The site on the glycine cleavage system protein H of Bombilactobacillus posed a mixed chemical problem. Its strands and loops offered backbone groups needing hydrogen-bond partners, small hydrophobic side chains, a tyrosine, two histidines and a pair of lysines. A nanobody had to cover the nonpolar parts without leaving the polar ones buried and unpaired.

Target sequence: MADKTEEQYFWQEKLDNQHIRLGLNSAGQDEVGEVSFVDFPDDLKEVQAGDPIVSVEGAKSVTELESPIAGHVAKVNVDLLDHPEKINNDNHNDNWVIELY

Starting nanobody: QVQLVESGGGLVQPGGSLRLSCAASGFSLGGYIFNWYRQVPGQGLEWVTSIHPGGITRYADSVKGRFTVSRDNPKSTVSLQMNSLKPEDTGVYYCMAERIYSPDDDHWGQGTQVTVSS

This is the structural model for those sequences.
């Protein structure tokens, strides 16, 4: 259903320091298509499941993606602001979106 | 200039205790995650513990219950209390600061040697 869609679009990876990274898996990348613009909400400190964490713009539409989990924000991938195409690649070191703790 | 200096290492018998300090200069403690890593002989760097700006702490399973990380904002220090030390805890302990939220260079200290030997 629609509320399960966000969990189906994200990979989650636990880092050695127990932080959790989120990024778009292949299903999420297919849903958003070729991305030309990425933006993050201002003042992103703590999120609940369902809170917006990133907006992506493709050829047809702007999609606001929501966190599948709750957590405190450690980092966002600001490299995507200058290199939005990286969100579409296969390397988790490039395509991650947010890191929670 | 941003600097981190570790101190408090030494030689201790198994079961003993040490308290490490990380003195920070050139920035305020708010806005940074402070980490302790250790270099164990023959292995890579191992994450030990983190303290986040809001006071949330995390610990590696191997040290949980034995180590306690804390910070002293007036003294610009982060401390690591290490109790019930084991030979496996031997290594060079590094303090590392990383800026929360936005990208930044990680800031590393030069390390302090901890040796746990009977």
């Amino acid at each position: 259903m629609a509320d399960k869609t966000e969990e189906q679009y994200f990979w989650q990876e636990k880092l050695d320091n127990q932080h959790i990274r989120l990024g778009l898996n292949s299903a999420g990348q297919d849903e958003v298509g070729e991305v030309s613009f990425v933006d993050f909400p201002d003042d992103l400190k703590e999120v609940q499941a369902g809170d917006p964490i990133v907006s992506v713009e493709g050829a047809k539409s702007v999609t606001e993606l929501e966190s599948p989990i709750a957590g405190h924000v450690a980092k966002v991938n600001v490299d995507l602001l200058d290199h939005p195409e990286k969100i579409n690649n296969d390397n988790h070191n490039d395509n991650w979106v947010i890191e929670l703790y | 200039q941003v600097q981190l200096v570790e101190s408090g290492g030494g030689l201790v018998q198994p079961g003993g205790s040490l308290r490490l300090s990380c003195a920070a200069s050139g920035f305020s403690l708010g806005g940074y995650i402070f980490n302790w890593y250790r270099q164990v002989p023959g292995q890579g760097l191992e994450w030990v513990t983190s303290i986040h700006p809001g006071g949330i702490t995390r610990y590696a399973d191997s040290v949980k219950g034995r180590f306690t990380v804390s910070r002293d904002n007036p003294k610009s220090t982060v401390s690591l209390q290490m109790n019930s030390l084991k030979p496996e805890d031997t290594g060079v302990y590094y303090c590392m600061a990383e800026r929360i939220y936005s990208p930044d260079d990680d800031h590393w200290g030069q390390g302090t040697q901890v040796t746990v030997s009977s």

Nothing here was measured: the structures were predicted, and the effect of each mutation was inferred from a computed assessment of the interface. Numbering is sequential along each chain rather than by an antibody scheme, and both chains have a Tyr101. A script chose the mutations, all in the nanobody, and applied them to the best design so far, called the working design.

At the start, the nanobody's framework Trp47 lay against target residues 16 to 18. CDR2 reached the target's Gln18, His19, His72 and Tyr101, while CDR3 met its Leu44 and the strand from Val73 to Val76.

## Round 1: I56W/Y101K

Ile56 in CDR2 packed against the target's His72 and Tyr101. The nanobody's Tyr101, in CDR3, touched target Leu44, Val73 and Val76 and paired its backbone with Ala74 and Val76. Replacing both brought a large predicted loss, with no reliable binding mode. Bulk at 56 or charge at 101 could have been responsible.

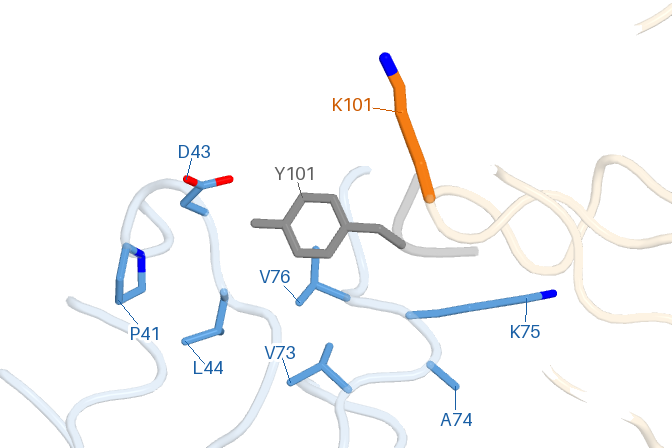
Y101K laid onto the earlier pose near target Leu44 and Val73 to Val76, with the old side chain gray, the new one orange and target residues blue. Here and below, any dashes link polar atoms that lie close in one sampled model; the discussion ignores those that don't recur across predictions.

## Round 2: R58L

Arg58 in CDR2 only grazed the target's Gln18 and Tyr101. Leucine there gave a predicted gain and entered the working design. It too made only glancing contact, with target Asn17, Gln18 and His19, while the nanobody's Pro103 picked up packing against target Lys75. An uncharged, branched side chain may have suited this rim, though the contacts say little about why.

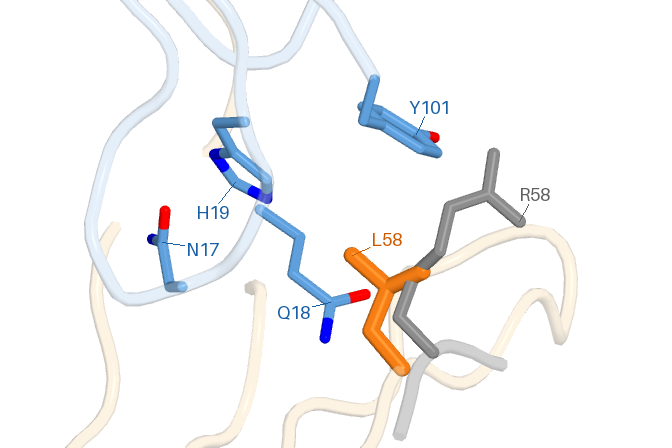
R58L beside target Asn17, Gln18, His19 and Tyr101.

## Round 3: P103R

Pro103 in CDR3 rested on the target's Lys75 and Val78. Arginine was expected to hurt. It found no stable partner, and the nanobody's Tyr101 lost both backbone hydrogen bonds to the target strand, gaining one to the backbone of target Leu44. Proline's rigidity may have helped hold the loop in place.

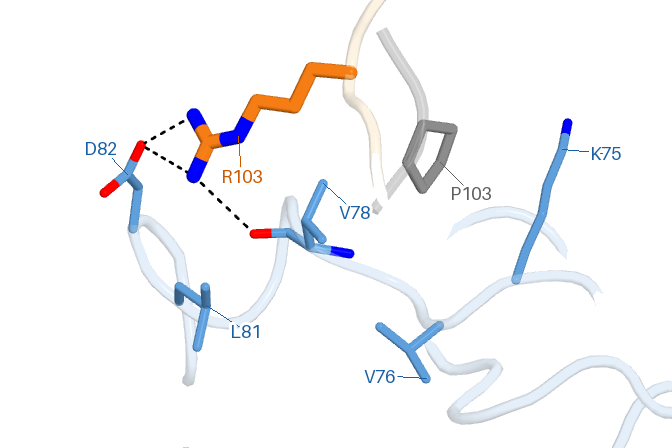
P103R near target Lys75, Val76 and Val78.

## Round 4: I100L

Ile100 in CDR3 sat against the target's Ala74. Exchanging it for its isomer produced a predicted loss. Leucine touched the same alanine, so the contacts offer no explanation, although isoleucine's beta branching generally favors an extended backbone.

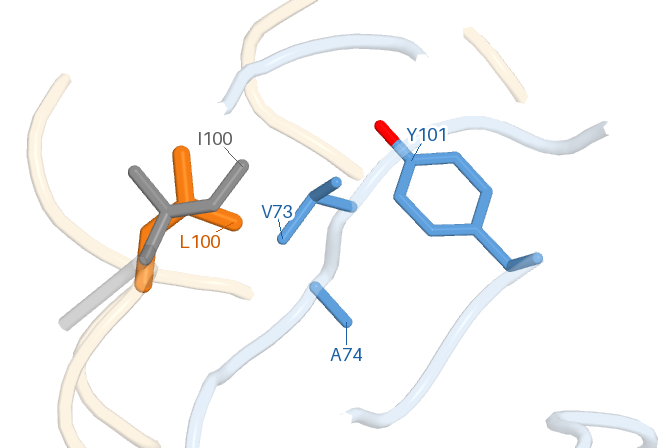
I100L with target Val73, Ala74 and Tyr101.

## Round 5: H52L

His52 in CDR2 hydrogen-bonded to the target's His19 and leaned on the target's Tyr101. With leucine the predicted loss was large, and the model could not place the nanobody with confidence. Leucine offers neither a flat ring nor a hydrogen-bonding side chain, and this spot probably needed at least one.

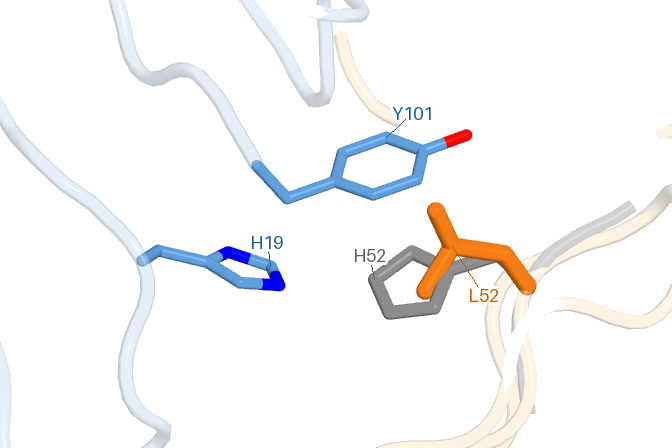
H52L laid onto the earlier pose, next to target His19 and Tyr101.

## Round 6: Y101T

The nanobody's Tyr101 packed on target Val73 and made backbone hydrogen bonds with Ala74 and Val76. Threonine was expected to hurt badly. It merely brushed target Val78, and the nanobody's Pro103 came away from target Lys75. The backbone pairing vanished too, suggesting that the side chain had helped seat the loop.

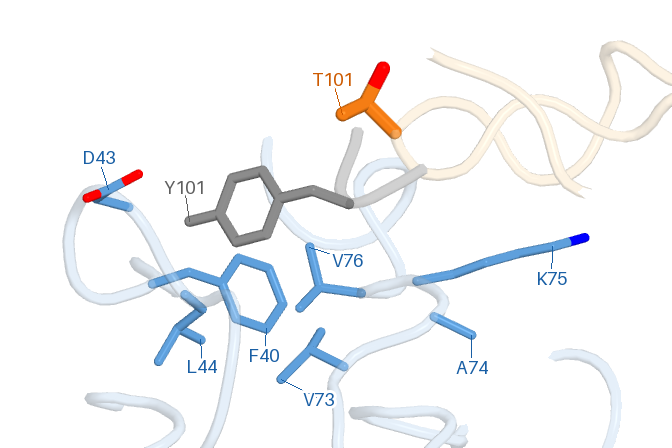
Y101T with target Leu44 and Val73 to Val76.

## Round 7: F34M/E98D

Phe34 in CDR1 had no lasting contact with the target, while Glu98 in CDR3 formed a salt bridge with target Lys75. The pair yielded a predicted gain, and both were carried forward. Met34 stayed clear of the target, Asp98 kept the bridge, and Pro103 lost its packing on that lysine. A shorter acid or altered packing within the nanobody might have helped, but this round could not separate them.

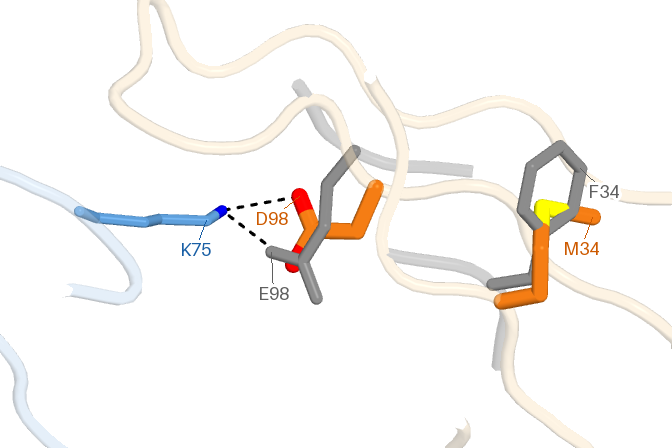
E98D and F34M, shown with target Lys75.

## Round 8: D98W

Asp98, the salt-bridge partner of target Lys75, became tryptophan. The prediction was essentially unchanged, and aspartate stayed. The indole packed on the target's His19 and Lys75 and hydrogen-bonded to the backbone of Ala74. The nanobody's Ile100 gained packing and a backbone bond to target Val76, while its Tyr101 gave up target Lys45, Val73 and Ala74. The new contacts apparently compensated for the old.

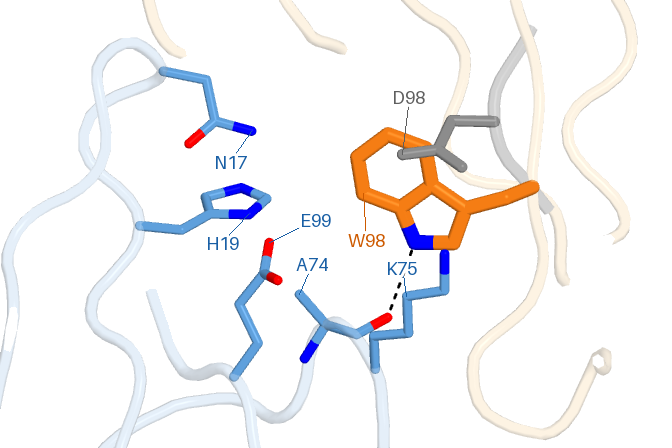
D98W among target His19, Ala74, Lys75 and Glu99.

## Round 9: I56P

Ile56, lying across the target's His72 and Tyr101, was changed to proline. A large predicted loss followed. Proline reached only the tyrosine, and the nanobody's Ile100 lost contact with target Ala74. The ring was probably too short to cover both residues and may also have distorted CDR2.

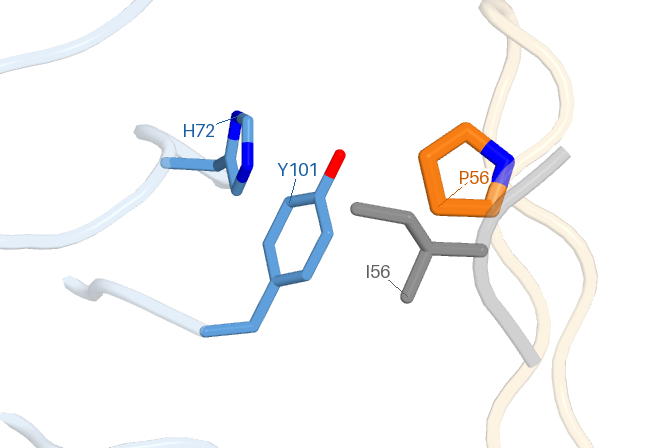
I56P facing target His72 and Tyr101.

## Round 10: I56G/Y59V

Here Ile56, the contact for target His72 and Tyr101, changed along with CDR2's Tyr59, which made a backbone hydrogen bond to target Gln18. The combination was expected to hurt severely and gave no dependable pose. Glycine's lack of a side chain fits the proline result, but valine's share of the loss is unknown.

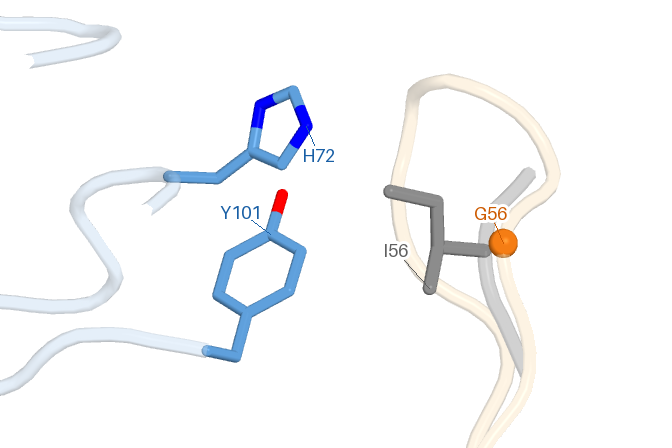
I56G with target His72 and Tyr101.

## Round 11: L58P/D104L

Leu58 skimmed target residues 17 to 19 and Tyr101, and Asp104 in CDR3 made another salt bridge to target Lys75. The predicted loss was large, leaving no trustworthy complex. Proline could have disrupted the nanobody's strand, and leucine removed a charge partner, so either was a plausible cause.

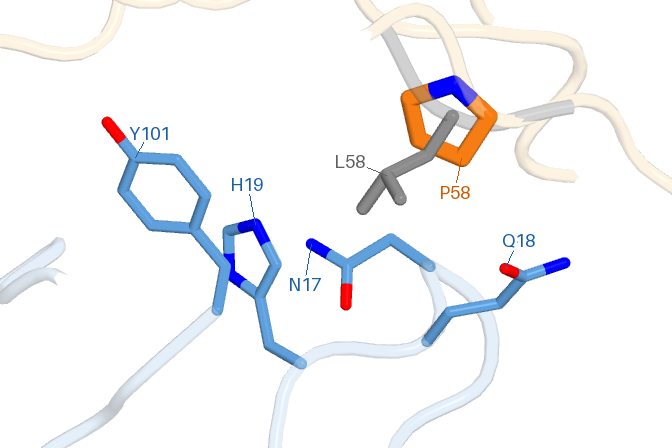
L58P near target Asn17, Gln18, His19 and Tyr101.

## Round 12: Y101W

By now the nanobody's Tyr101 packed on target Lys45 and Val73, with one backbone hydrogen bond to Ala74. Tryptophan was expected to hurt considerably. Yet it kept that bond, touched target Leu44, Val73 and Val76, and hydrogen-bonded to the Leu44 backbone. These ample contacts do not account for the loss.

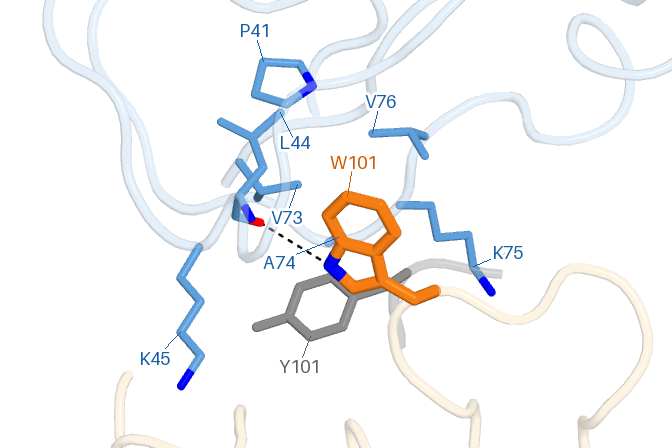
Y101W among target Leu44, Lys45, Val73, Ala74 and Val76.

## Round 13: L58Q

Leu58, in light contact with target residues 17 to 19 and Tyr101, was replaced by glutamine. The result was a large predicted loss, despite a new hydrogen bond to target His19. The amide may have gained too little from that bond to pay for shedding water.

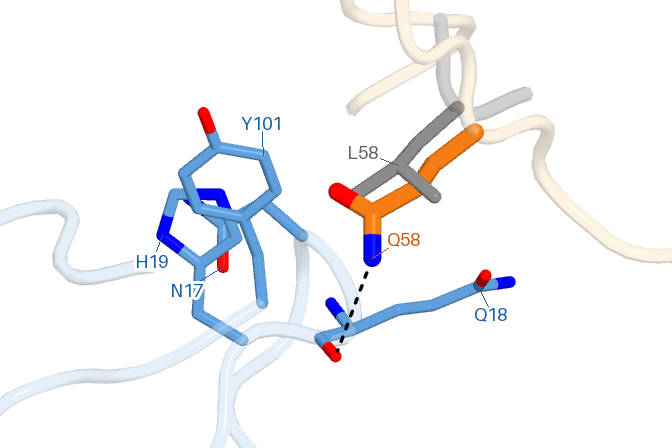
L58Q next to target Asn17, Gln18, His19 and Tyr101.

## Round 14: L58R

The same lightly engaged Leu58 went back to arginine, now alongside Met34 and Asp98. This came out as a large predicted loss. Arginine again grazed the target's Gln18 and Tyr101, and the nanobody's Tyr101 let go of target Lys45. The preference for leucine thus held in a second background, perhaps through an indirect effect on the pose.

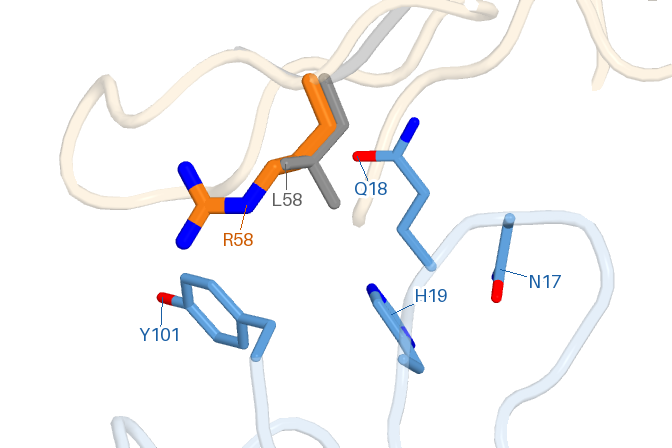
L58R with target Asn17, Gln18, His19 and Tyr101.

## Round 15: R99G/I100S

In CDR3, Arg99 made slight contact with target Lys75, and Ile100 packed on target Ala74. Trimming both was expected to hurt. The new residues scarcely met the target, and the nanobody's Tyr101 lost its packing on target Lys45 and Val73 and its backbone bond to Ala74. Together, glycine and serine probably left the loop too flexible.

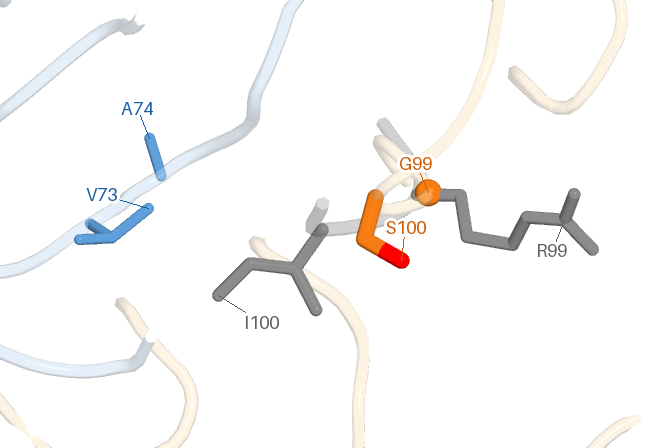
I100S and R99G near target Val73 and Ala74.

## Round 16: L58R/D98E

This round restored the starting residues at Leu58, on the rim by target Gln18, and Asp98, paired with target Lys75. The predicted loss was again large. Arg58 made only faint contact, and Glu98 kept the bridge but came close to the like charge of target Glu99. That repulsion might favor the shorter aspartate, although L58R alone had already caused a large loss.

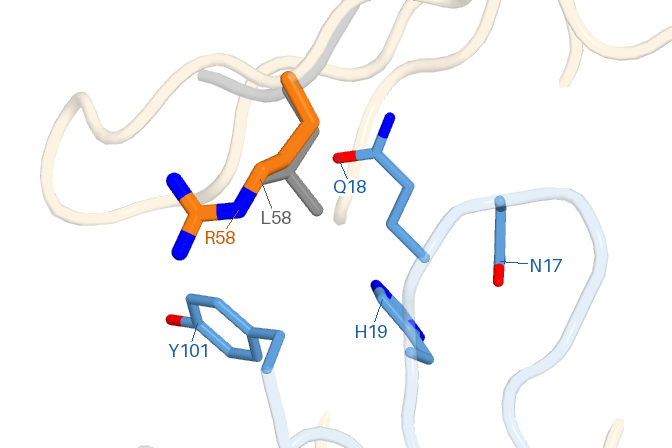
L58R from the double mutant, beside target Asn17, Gln18, His19 and Tyr101.

## Round 17: Y101F

Phenylalanine removed just the hydroxyl from the nanobody's Tyr101, which lay against target Lys45 and Val73 and paired with Ala74. Even this was expected to hurt greatly. The ring kept Val73 and the backbone bond but touched Leu44 instead of Lys45. Taken with threonine and tryptophan, this suggests that both tyrosine's size and its polar tip mattered, though no hydrogen bond from the hydroxyl was evident in the working design.

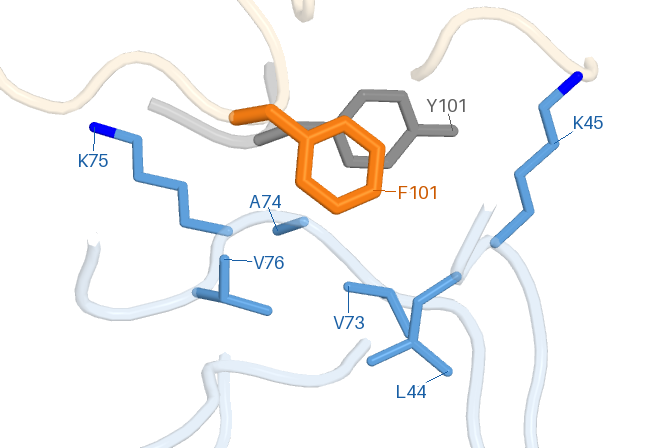
Y101F with target Leu44, Lys45, Val73 and Ala74.

## Round 18: L58A/D98N

Alanine replaced Leu58 at the rim by target residues 17 to 19, and asparagine replaced Asp98 opposite target Lys75. Together they gave a large predicted loss. Ala58 just reached target Gln18, Asn98 had no consistent partner, and the nanobody's Tyr101 traded target Lys45 for Leu44 and Val76. Unlike tryptophan, asparagine supplied nothing in place of the salt bridge, but the smaller residue at 58 could equally have been responsible.

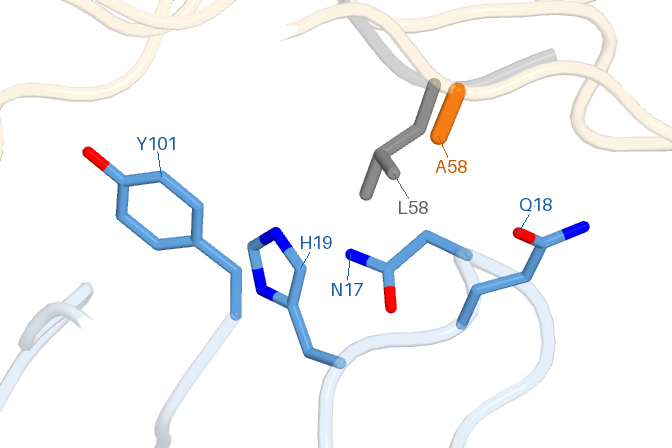
L58A near target Asn17, Gln18, His19 and Tyr101.

## Round 19: G54D

Gly54 in CDR2 made no persistent contact with the target. Aspartate was expected to help, and it joined the working design. It packed against the target's Tyr101 and hydrogen-bonded to it, probably adding a polar anchor to a residue already flanked by the nanobody's His52 and Ile56.

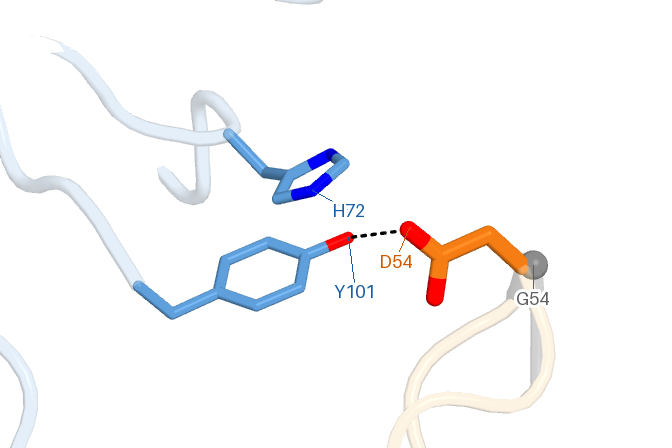
G54D beside target His72 and Tyr101.

## What the predictions favor

The best design overall carried F34M/G54D/R58L/E98D, with a confidently modelled interface and a large predicted gain over the start.

Final nanobody: QVQLVESGGGLVQPGGSLRLSCAASGFSLGGYIMNWYRQVPGQGLEWVTSIHPDGITLYADSVKGRFTVSRDNPKSTVSLQMNSLKPEDTGVYYCMADRIYSPDDDHWGQGTQVTVSS

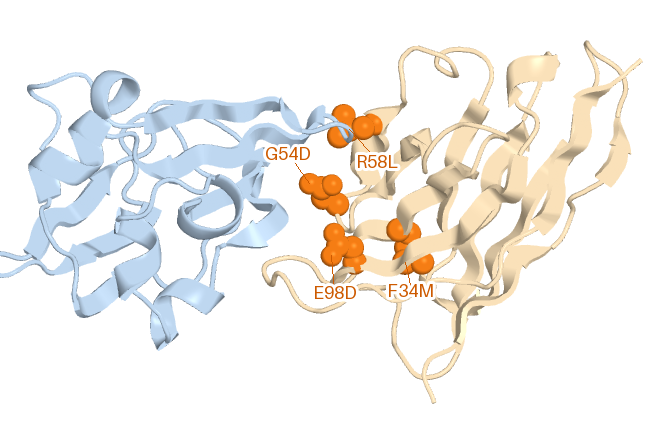
The final complex, with the target pale blue, the nanobody pale orange and the side chains that differ from the start as orange spheres.

Around the target's His19, His72 and Tyr101, the predictions favor a CDR2 with a hydrogen-bonding ring at 52, aspartate at 54 and isoleucine's hydrophobic reach at 56. Leucine was preferred at 58 despite its light contact. The nanobody's Trp47 and the backbone of Tyr59 held the neighboring patch at target Asn17 and Gln18, though neither was tested alone.

Along the target's Val73 to Lys75, they favor a CDR3 that offers backbone hydrogen bonds, made in the final model by Arg99, Tyr101 and Ser102. That loop did best with isoleucine at 100, tyrosine specifically at 101, and proline at 103, which finally packed on target Val78 and Trp96. Position 98 could engage target Lys75 about equally well through aspartate's charge or tryptophan's packing.

The predictions argue against leucine at 52, proline at 56, glutamine or arginine at 58, a more flexible CDR3, and even close relatives of tyrosine at 101. They also caution against trusting a new contact by itself, since an added hydrogen bond accompanied a predicted loss more than once.